A binder for this site has to deal with helix, strand and loop on one surface, where greasy side chains lie among lysines and threonines. The chemical problem is to cover the nonpolar parts without leaving buried polar groups short of partners. The target is a pyridoxamine 5'-phosphate oxidase N-terminal domain-containing protein from a Candidatus Bathyarchaeota archaeon, and the binder is a nanobody. Every structure and outcome here is computed, and none is measured.

Target sequence: MVSLREVINKFGTLSHVVLATVEGTKPRLRPMTLVRHGASFFFATGSEANKVKQLESNPQVEIILQWKEEPNNGYIRLDGKAVRETNKETVADLYERFEYLSKLWKGPDDPTLVVYRVEARNYDYMKPGEWASIKIG

Starting nanobody: DVQLVESGGGVVQPGGSLRLSCVASGYTSGIHSAGWYRQAPGKEREKVAHIYGGDSTDYADSAKGRFTISRDESKNTVYLQMNSLRPEDTAAYYCRAYTLYPLSSYWGQGTLVTVSS

The two are predicted to dock like this:
């Protein structure tokens, strides 16, 4: 039996993922860094990025985390929504905790910094060596 | 991969000027932010200047008023204009660039600046 905790724990403090967004009826993909802070996942981006416009129109996302593991690679797909994080204390905590943000943006209130909170609906877990994924949540 | 190549170092007399350049090449969505660092013999590498996305800048106290960081996004190039140079500015100068897609940073191999008569 695979628990939600086991699935969430496959994500590190920082994870390299692929983020899917929707532009009208078209899927759009890009690599992203997904950060884990408390019980939540976040990502940061520039205010002029195409994904910001896309998420403004449709907040639905899917995120895939992959890793190598014998005998087969594993992956997790996270289905949910990405919404702007507007809590200034949360953004400031992320900015302070993750040094790379301070190299990209001057401060937590930089108008070109946009932080999204990922609101997960469910996960699909393809455990290494299995033939079918297991839905969690 | 992104590669950074610094140029513009050399030997200059006290009070002189140099302009360093850092050209980014390779696969990149562009430099989001960048900085100049320096390392004198026997010392730790230290930040000299940083430029964020959107034109904001920061300077070390030792550089304020004398050095100016800038960039030309169309050329994927970051500059450091160094004026009123002093012997204590003698160091290897390194460019560091930060990208957002992928989220990563890169160092150049450095360019030497020698300030002496």
């Amino acid at each position: 039996m695979v628990s939600l905790r086991e699935v969430i724990n496959k994500f590190g403090t920082l994870s390299h993922v692929v983020l899917a967004t929707v532009e009208g009826t078209k899927p759009r993909l890009r690599p992203m860094t997904l950060v884990r802070h408390g019980a939540s996942f976040f990502f940061a981006t520039g205010s002029e990025a195409n994904k910001v416009k896309q998420l403004e129109s449709n907040p639905q996302v899917e995120i895939i985390l992959q890793w190598k593991e014998e005998p087969n690679n594993g992956y997790i797909r996270l289905d949910g929504k990405a919404v702007r994080e507007t809590n200034k204390e949360t953004v400031a905590d992320l900015y302070e905790r993750f040094e790379y943000l301070s190299k990209l943006w001057k401060g937590p209130d930089d108008p070109t910094l946009v932080v999204y909170r990922v609101e997960a609906r469910n996960y699909d877990y393809m455990k290494p060596g299995e033939w079918a994924s297991i839905k969690i949540g | 991969d992104v590669q950074l190549v610094e140029s513009g170092g050399g030997v200059v007399q006290p009070g002189g000027s140099l302009r360093l350049s850092c050209v980014a090449s390779g696969y990149t969505s562009g430099i989001h932010s960048a900085g100049w660092y320096r390392q004198a013999p026997g010392k730790e590498r230290e930040k000299v200047a940083h430029i964020y996305g959107g034109d904001s800048t920061d300077y070390a106290d030792s550089a304020k008023g004398r050095f100016t960081i800038s960039r030309d996004e169309s050329k994927n190039t970051v500059y450091l204009q160094m004026n009123s140079l002093r012997p204590e500015d003698t160091a290897a100068y390194y460019c560091r660039a930060y990208t957002l897609y992928p989220l990563s940073s890169y160092w150049g191999q450095g360019t030497l600046v020698t300030v002496s008569s």

Numbering is sequential along each chain and follows no antibody scheme. In the starting model, binder H32, S33 and H50 hydrogen bond to the target backbone at K103 and L104, while binder Y52 rests against target W105 and K106. From CDR3, Y98, L100, Y101 and L103 meet target K103, W105, M32 and Y100, respectively. Each step is compared with the parent sequence, the best design up to that point.

The first step, Y52I in CDR2, is predicted to be damaging. The tyrosine lies against target W105 and K106, but with isoleucine the complex cannot be placed reliably. A branched aliphatic group may be a poor substitute for a broad ring here.

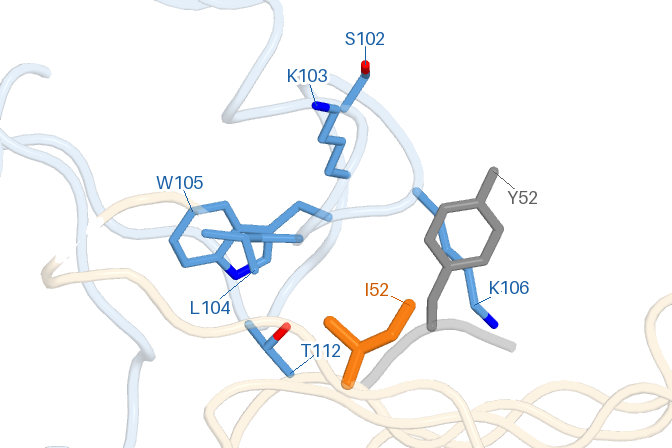
Y52I near target W105 and K106, with the old side chain gray, the new one orange and target residues blue. Only one of the repeated predictions is pictured each time, with dashes for its possible hydrogen bonds; a bond that most other predictions lack is treated as absent in the text.

S33T in CDR1 is predicted to be tolerated, scoring level with the parent sequence. Threonine keeps serine's hydrogen bond to the backbone of target K103 and adds contact with L104. The extra methyl seems to fit without benefit, and serine stays.

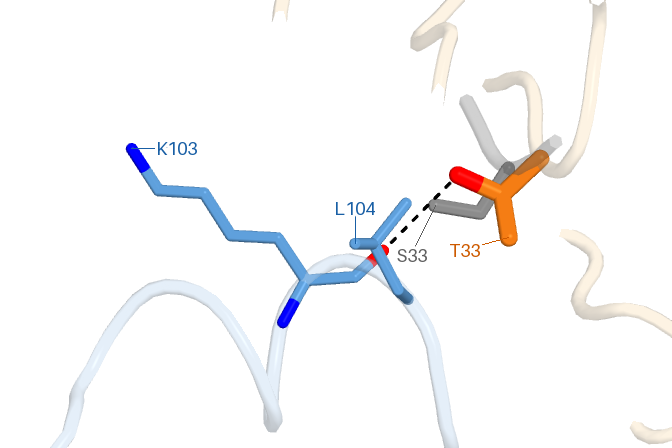
S33T beside target K103 and L104.

With Y52V, the design scores below the parent sequence. Again no dependable binding arrangement emerges. Valine is smaller still than isoleucine and probably cannot cover the stretch of target W105 and K106 that tyrosine does.

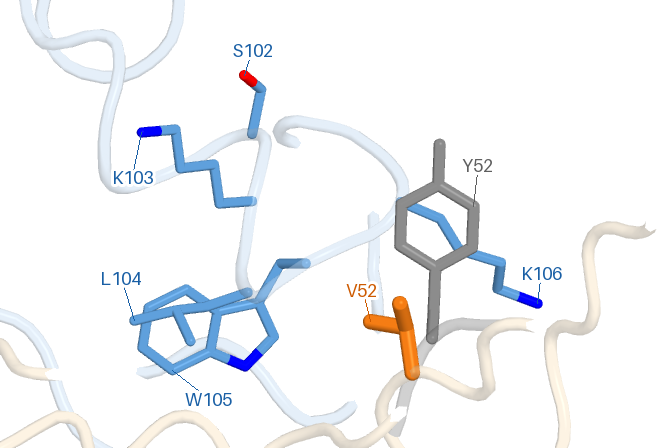
Y52V with target residues S102 through K106.

P102R in CDR3 is predicted to be advantageous and is carried forward. Proline has no consistent contact, and arginine only grazes target H16 and T33. The gains lie elsewhere: the backbone of binder Y101 hydrogen bonds to target H16, binder L103 reaches L14, and binder H32 bonds to W105. Removing proline's ring may let the loop settle more closely against the target's strands.

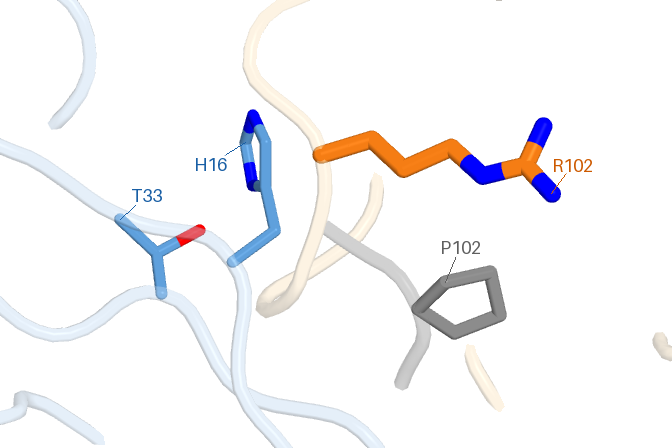
P102R near target H16 and T33, with the old binder laid onto the new pose.

Next door, L103A scores far above the parent sequence and is kept. Alanine retains leucine's contacts with target L14 and Y100, and its backbone takes over from binder Y101 in hydrogen bonding to target H16. Binder R102 now leans on H16 and makes a backbone bond to target T33, although binder H32 loses its bond to L104. The smaller side chain plausibly lets the main chain come nearer.

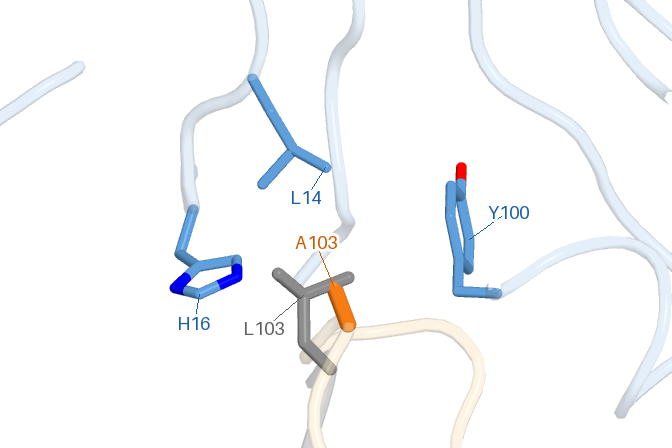
L103A among target L14, H16 and Y100.

Made together in CDR2, Y52S and G53R are predicted to be severely damaging. Serine only brushes the target where tyrosine covered K103, W105 and K106. Arginine keeps glycine's backbone bond to target L104, touches L104 and W105, and forms a salt bridge with E48, but binder L100 loses its main-chain pairing with target T33. The missing ring is a likely cause, though the two changes cannot be separated.

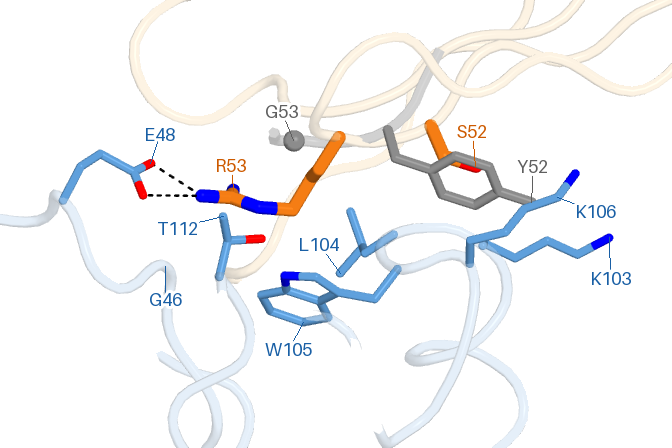
Y52S and G53R with target E48 and K103 through K106.

Y52Q scores far below the parent sequence. The contacts with target K103, W105 and K106 give way to a complex too uncertain to interpret. Glutamine offers length and polarity, so its result suggests that tyrosine's flat aromatic face is what matters.

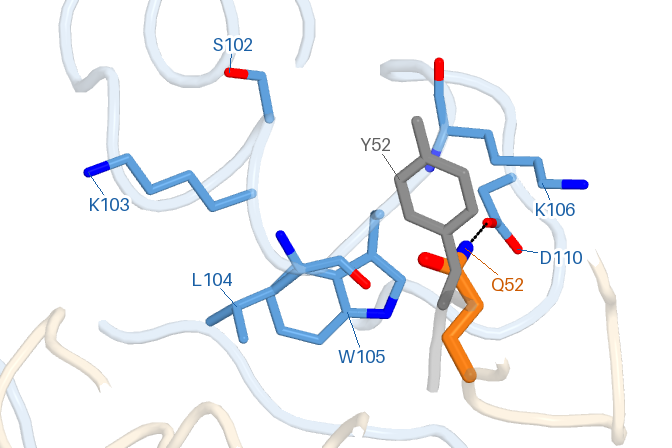
Y52Q near target K103, W105 and K106.

In CDR3, L100F is predicted to be damaging. Phenylalanine preserves leucine's backbone bonds to target T33 and its contact with W105, and also reaches M32, T45 and G46. The added contacts do not explain the drop. One possibility is that the ring covers polar groups without offering them a partner.

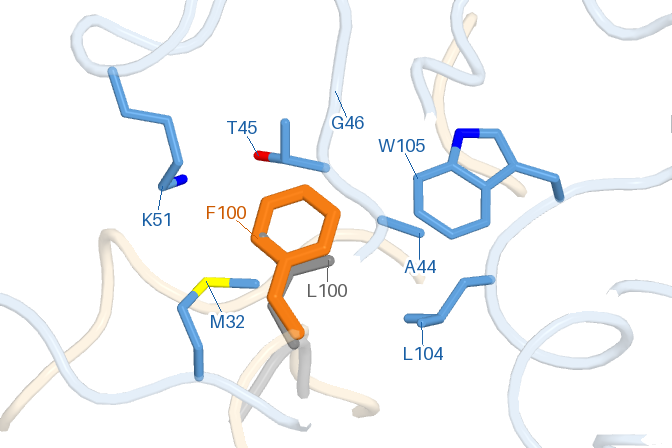
L100F among target M32, T45, G46 and W105.

The CDR2 pair G54R and S56T scores below the parent sequence. Glycine lightly touches target T112, whereas arginine finds no lasting partner. Threonine sits more fully against target K106 than serine does, while binder H50 loses its packing against K103.

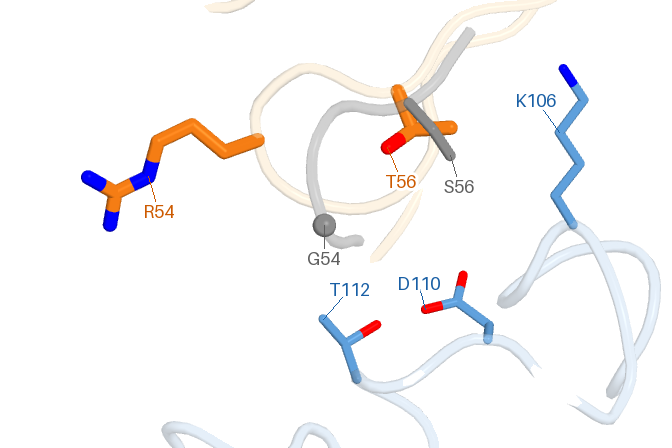
G54R and S56T near target K106, D110 and T112.

On its own, S56T is predicted to be tolerated, with no clear shift, and is not kept. The closer contact with target K106 returns, but the backbone of binder T57 loses its bond to that lysine. This points to G54R as the liability in the pair, perhaps because the turn needs glycine's flexibility.

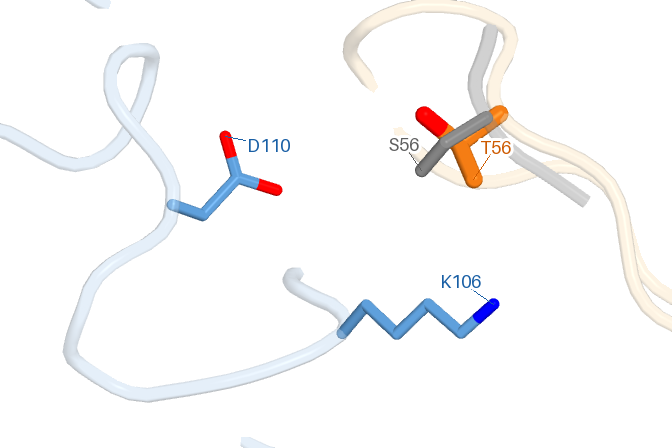
S56T beside target K106 and D110.

Y98T in CDR3 puts the design far below the parent sequence. Threonine still touches target K103, as tyrosine does, and adds L104. However, binder L100 and R102 both lose backbone bonds to target T33. The ring may help hold the loop in register as well as covering the lysine.

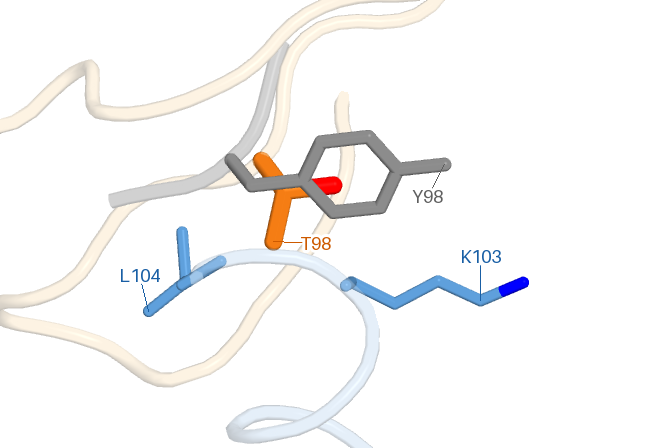
Y98T against target K103 and L104.

Combining Y52L with L100I is predicted to be highly damaging. Leucine at 52 touches target L104 and K106 but gives up K103 and W105. Isoleucine at 100 meets target T45 and W105 yet loses the backbone bonds to T33, possibly because branching next to the main chain hinders the approach. Either change could be responsible.

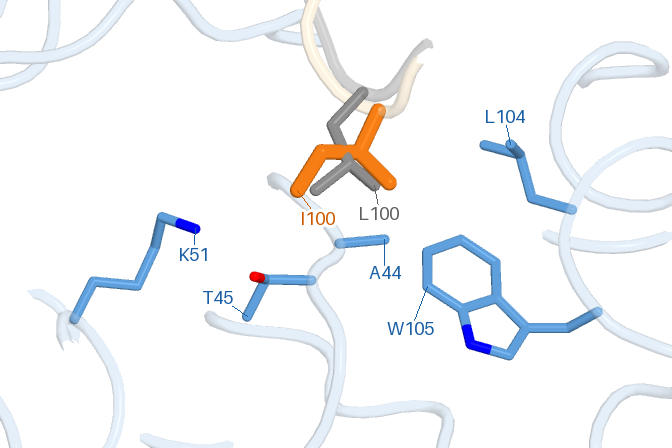
L100I near target T45, L104 and W105.

T99I in CDR3 scores far below the parent sequence. Both side chains make only glancing contact with target L104, so the effect looks indirect. Backbone pairing with target T33 slips from binder L100 to Y101, and binder A103 trades H16 for T33. Threonine's hydroxyl or smaller size may support the loop's shape.

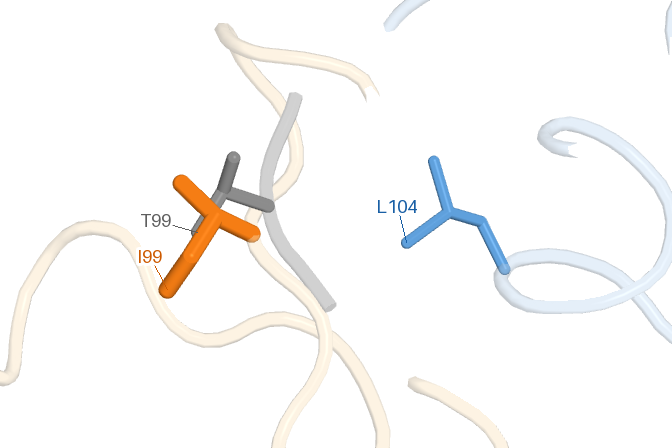
T99I beside target L104.

G53I and L100Y together are predicted to be advantageous, and both enter the parent sequence. Isoleucine keeps the backbone bond to target L104 and adds nonpolar contact with L104 and W105, as binder H32 withdraws from both. Tyrosine keeps the bonds to target T33, fits against M32, T45 and W105, and hydrogen bonds to T45. Binder Y101 also pairs with T33 and reaches R30. Tyrosine's hydroxyl may supply the partner that phenylalanine lacks, but neither change is tested alone, so the credit is shared.

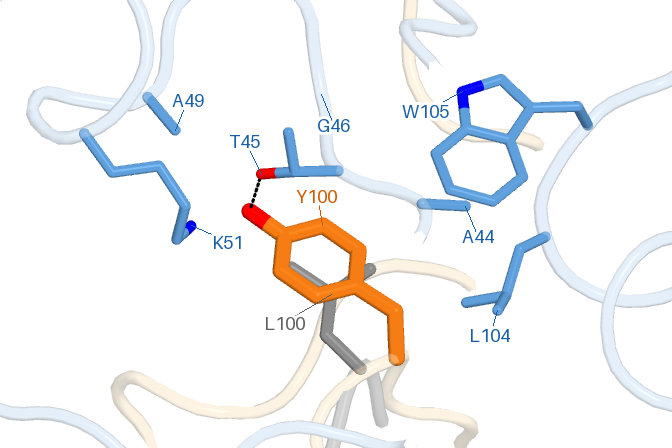
L100Y among target T45, G46 and W105.

At that same binder position, Y100N scores below the parent sequence. Asparagine holds the backbone bonds to target T33, bonds to the backbone of A44 and touches L104, but it loses M32, T45 and W105. Binder Y101 also lets go of R30 and M32. Polarity without the ring's bulk appears insufficient.

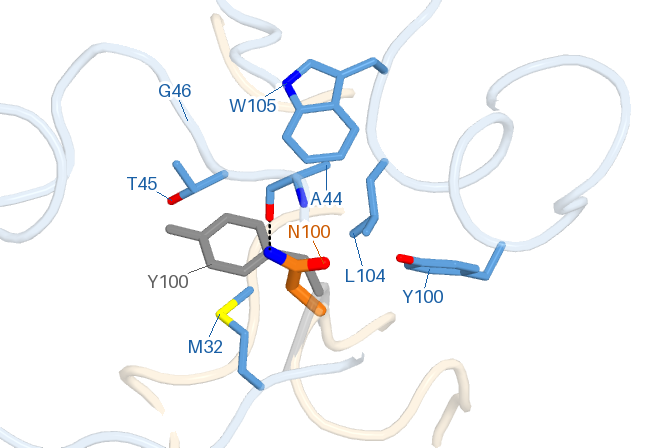
Binder Y100N with target M32, A44, T45 and W105.

The binder change Y100R is predicted to be severely damaging. The pose shifts, and arginine bonds to target G46, L104 and T112 in place of T33 and T45. Binder I53 loses its hold on L104, and binder K47 comes close to the like charge of target K103. A long cation seems unable to take the ring's place.

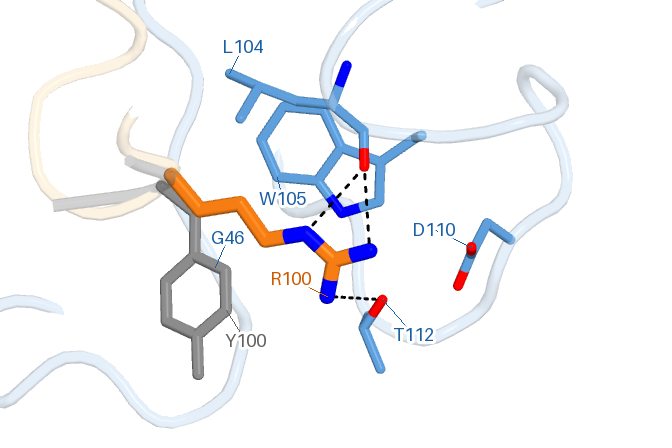
Binder Y100R near target G46, L104, W105 and T112, with the old binder laid onto the new pose.

The reversion R102P scores far below the parent sequence. Proline still touches target H16, but the backbone bond from this position to T33 disappears, and binder Y100 loses its main-chain pairing with T33 and its bond to T45. Proline is rigid and has no amide hydrogen, so arginine's advantage may owe more to its backbone than to its charge.

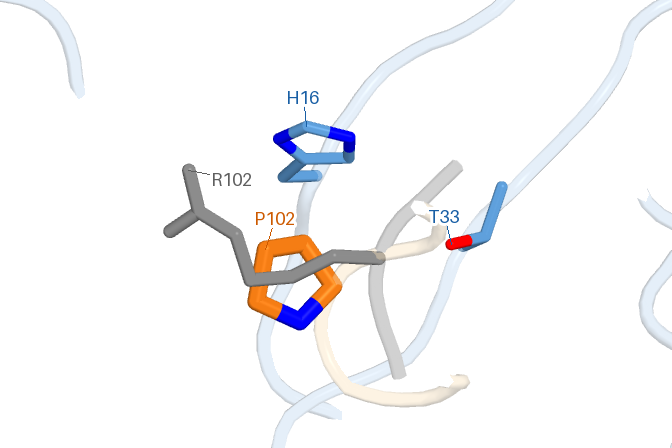
R102P beside target H16 and T33.

The best design carries G53I, L100Y, P102R and L103A. It scores far above the starting nanobody, and its interface is predicted with confidence.

Final sequence: DVQLVESGGGVVQPGGSLRLSCVASGYTSGIHSAGWYRQAPGKEREKVAHIYIGDSTDYADSAKGRFTISRDESKNTVYLQMNSLRPEDTAAYYCRAYTYYRASSYWGQGTLVTVSS

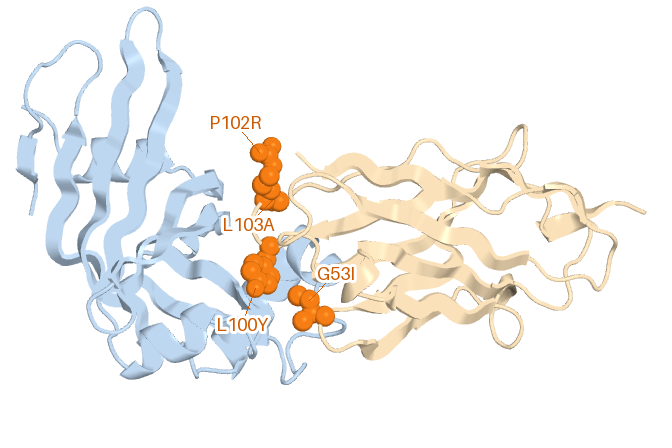
The final complex, with the target pale blue, the binder pale orange and side chains that differ from the start as orange spheres.

The predictions favor a binder that covers target K103 through K106 with side chains while laying the CDR3 backbone against target T33 and H16. On the first patch, they favor tyrosines at binder 52 and 98, with S33 and H50 bonding to the backbone of K103 and a nonpolar isoleucine accommodated at 53. Along CDR3, they favor threonine at 99, a ring with a hydroxyl at 100 facing target M32, T45 and W105, a non-proline residue such as arginine at 102, and a small alanine at 103. Binder Y101, never varied, covers target R30 through M32. They disfavor aliphatic or small polar replacements for the tyrosine at 52, shrinking the one at 98, phenylalanine, asparagine or arginine at 100, and probably arginine at 54. Extra contacts are not expected to strengthen binding when they come at the cost of the backbone pairing with target T33.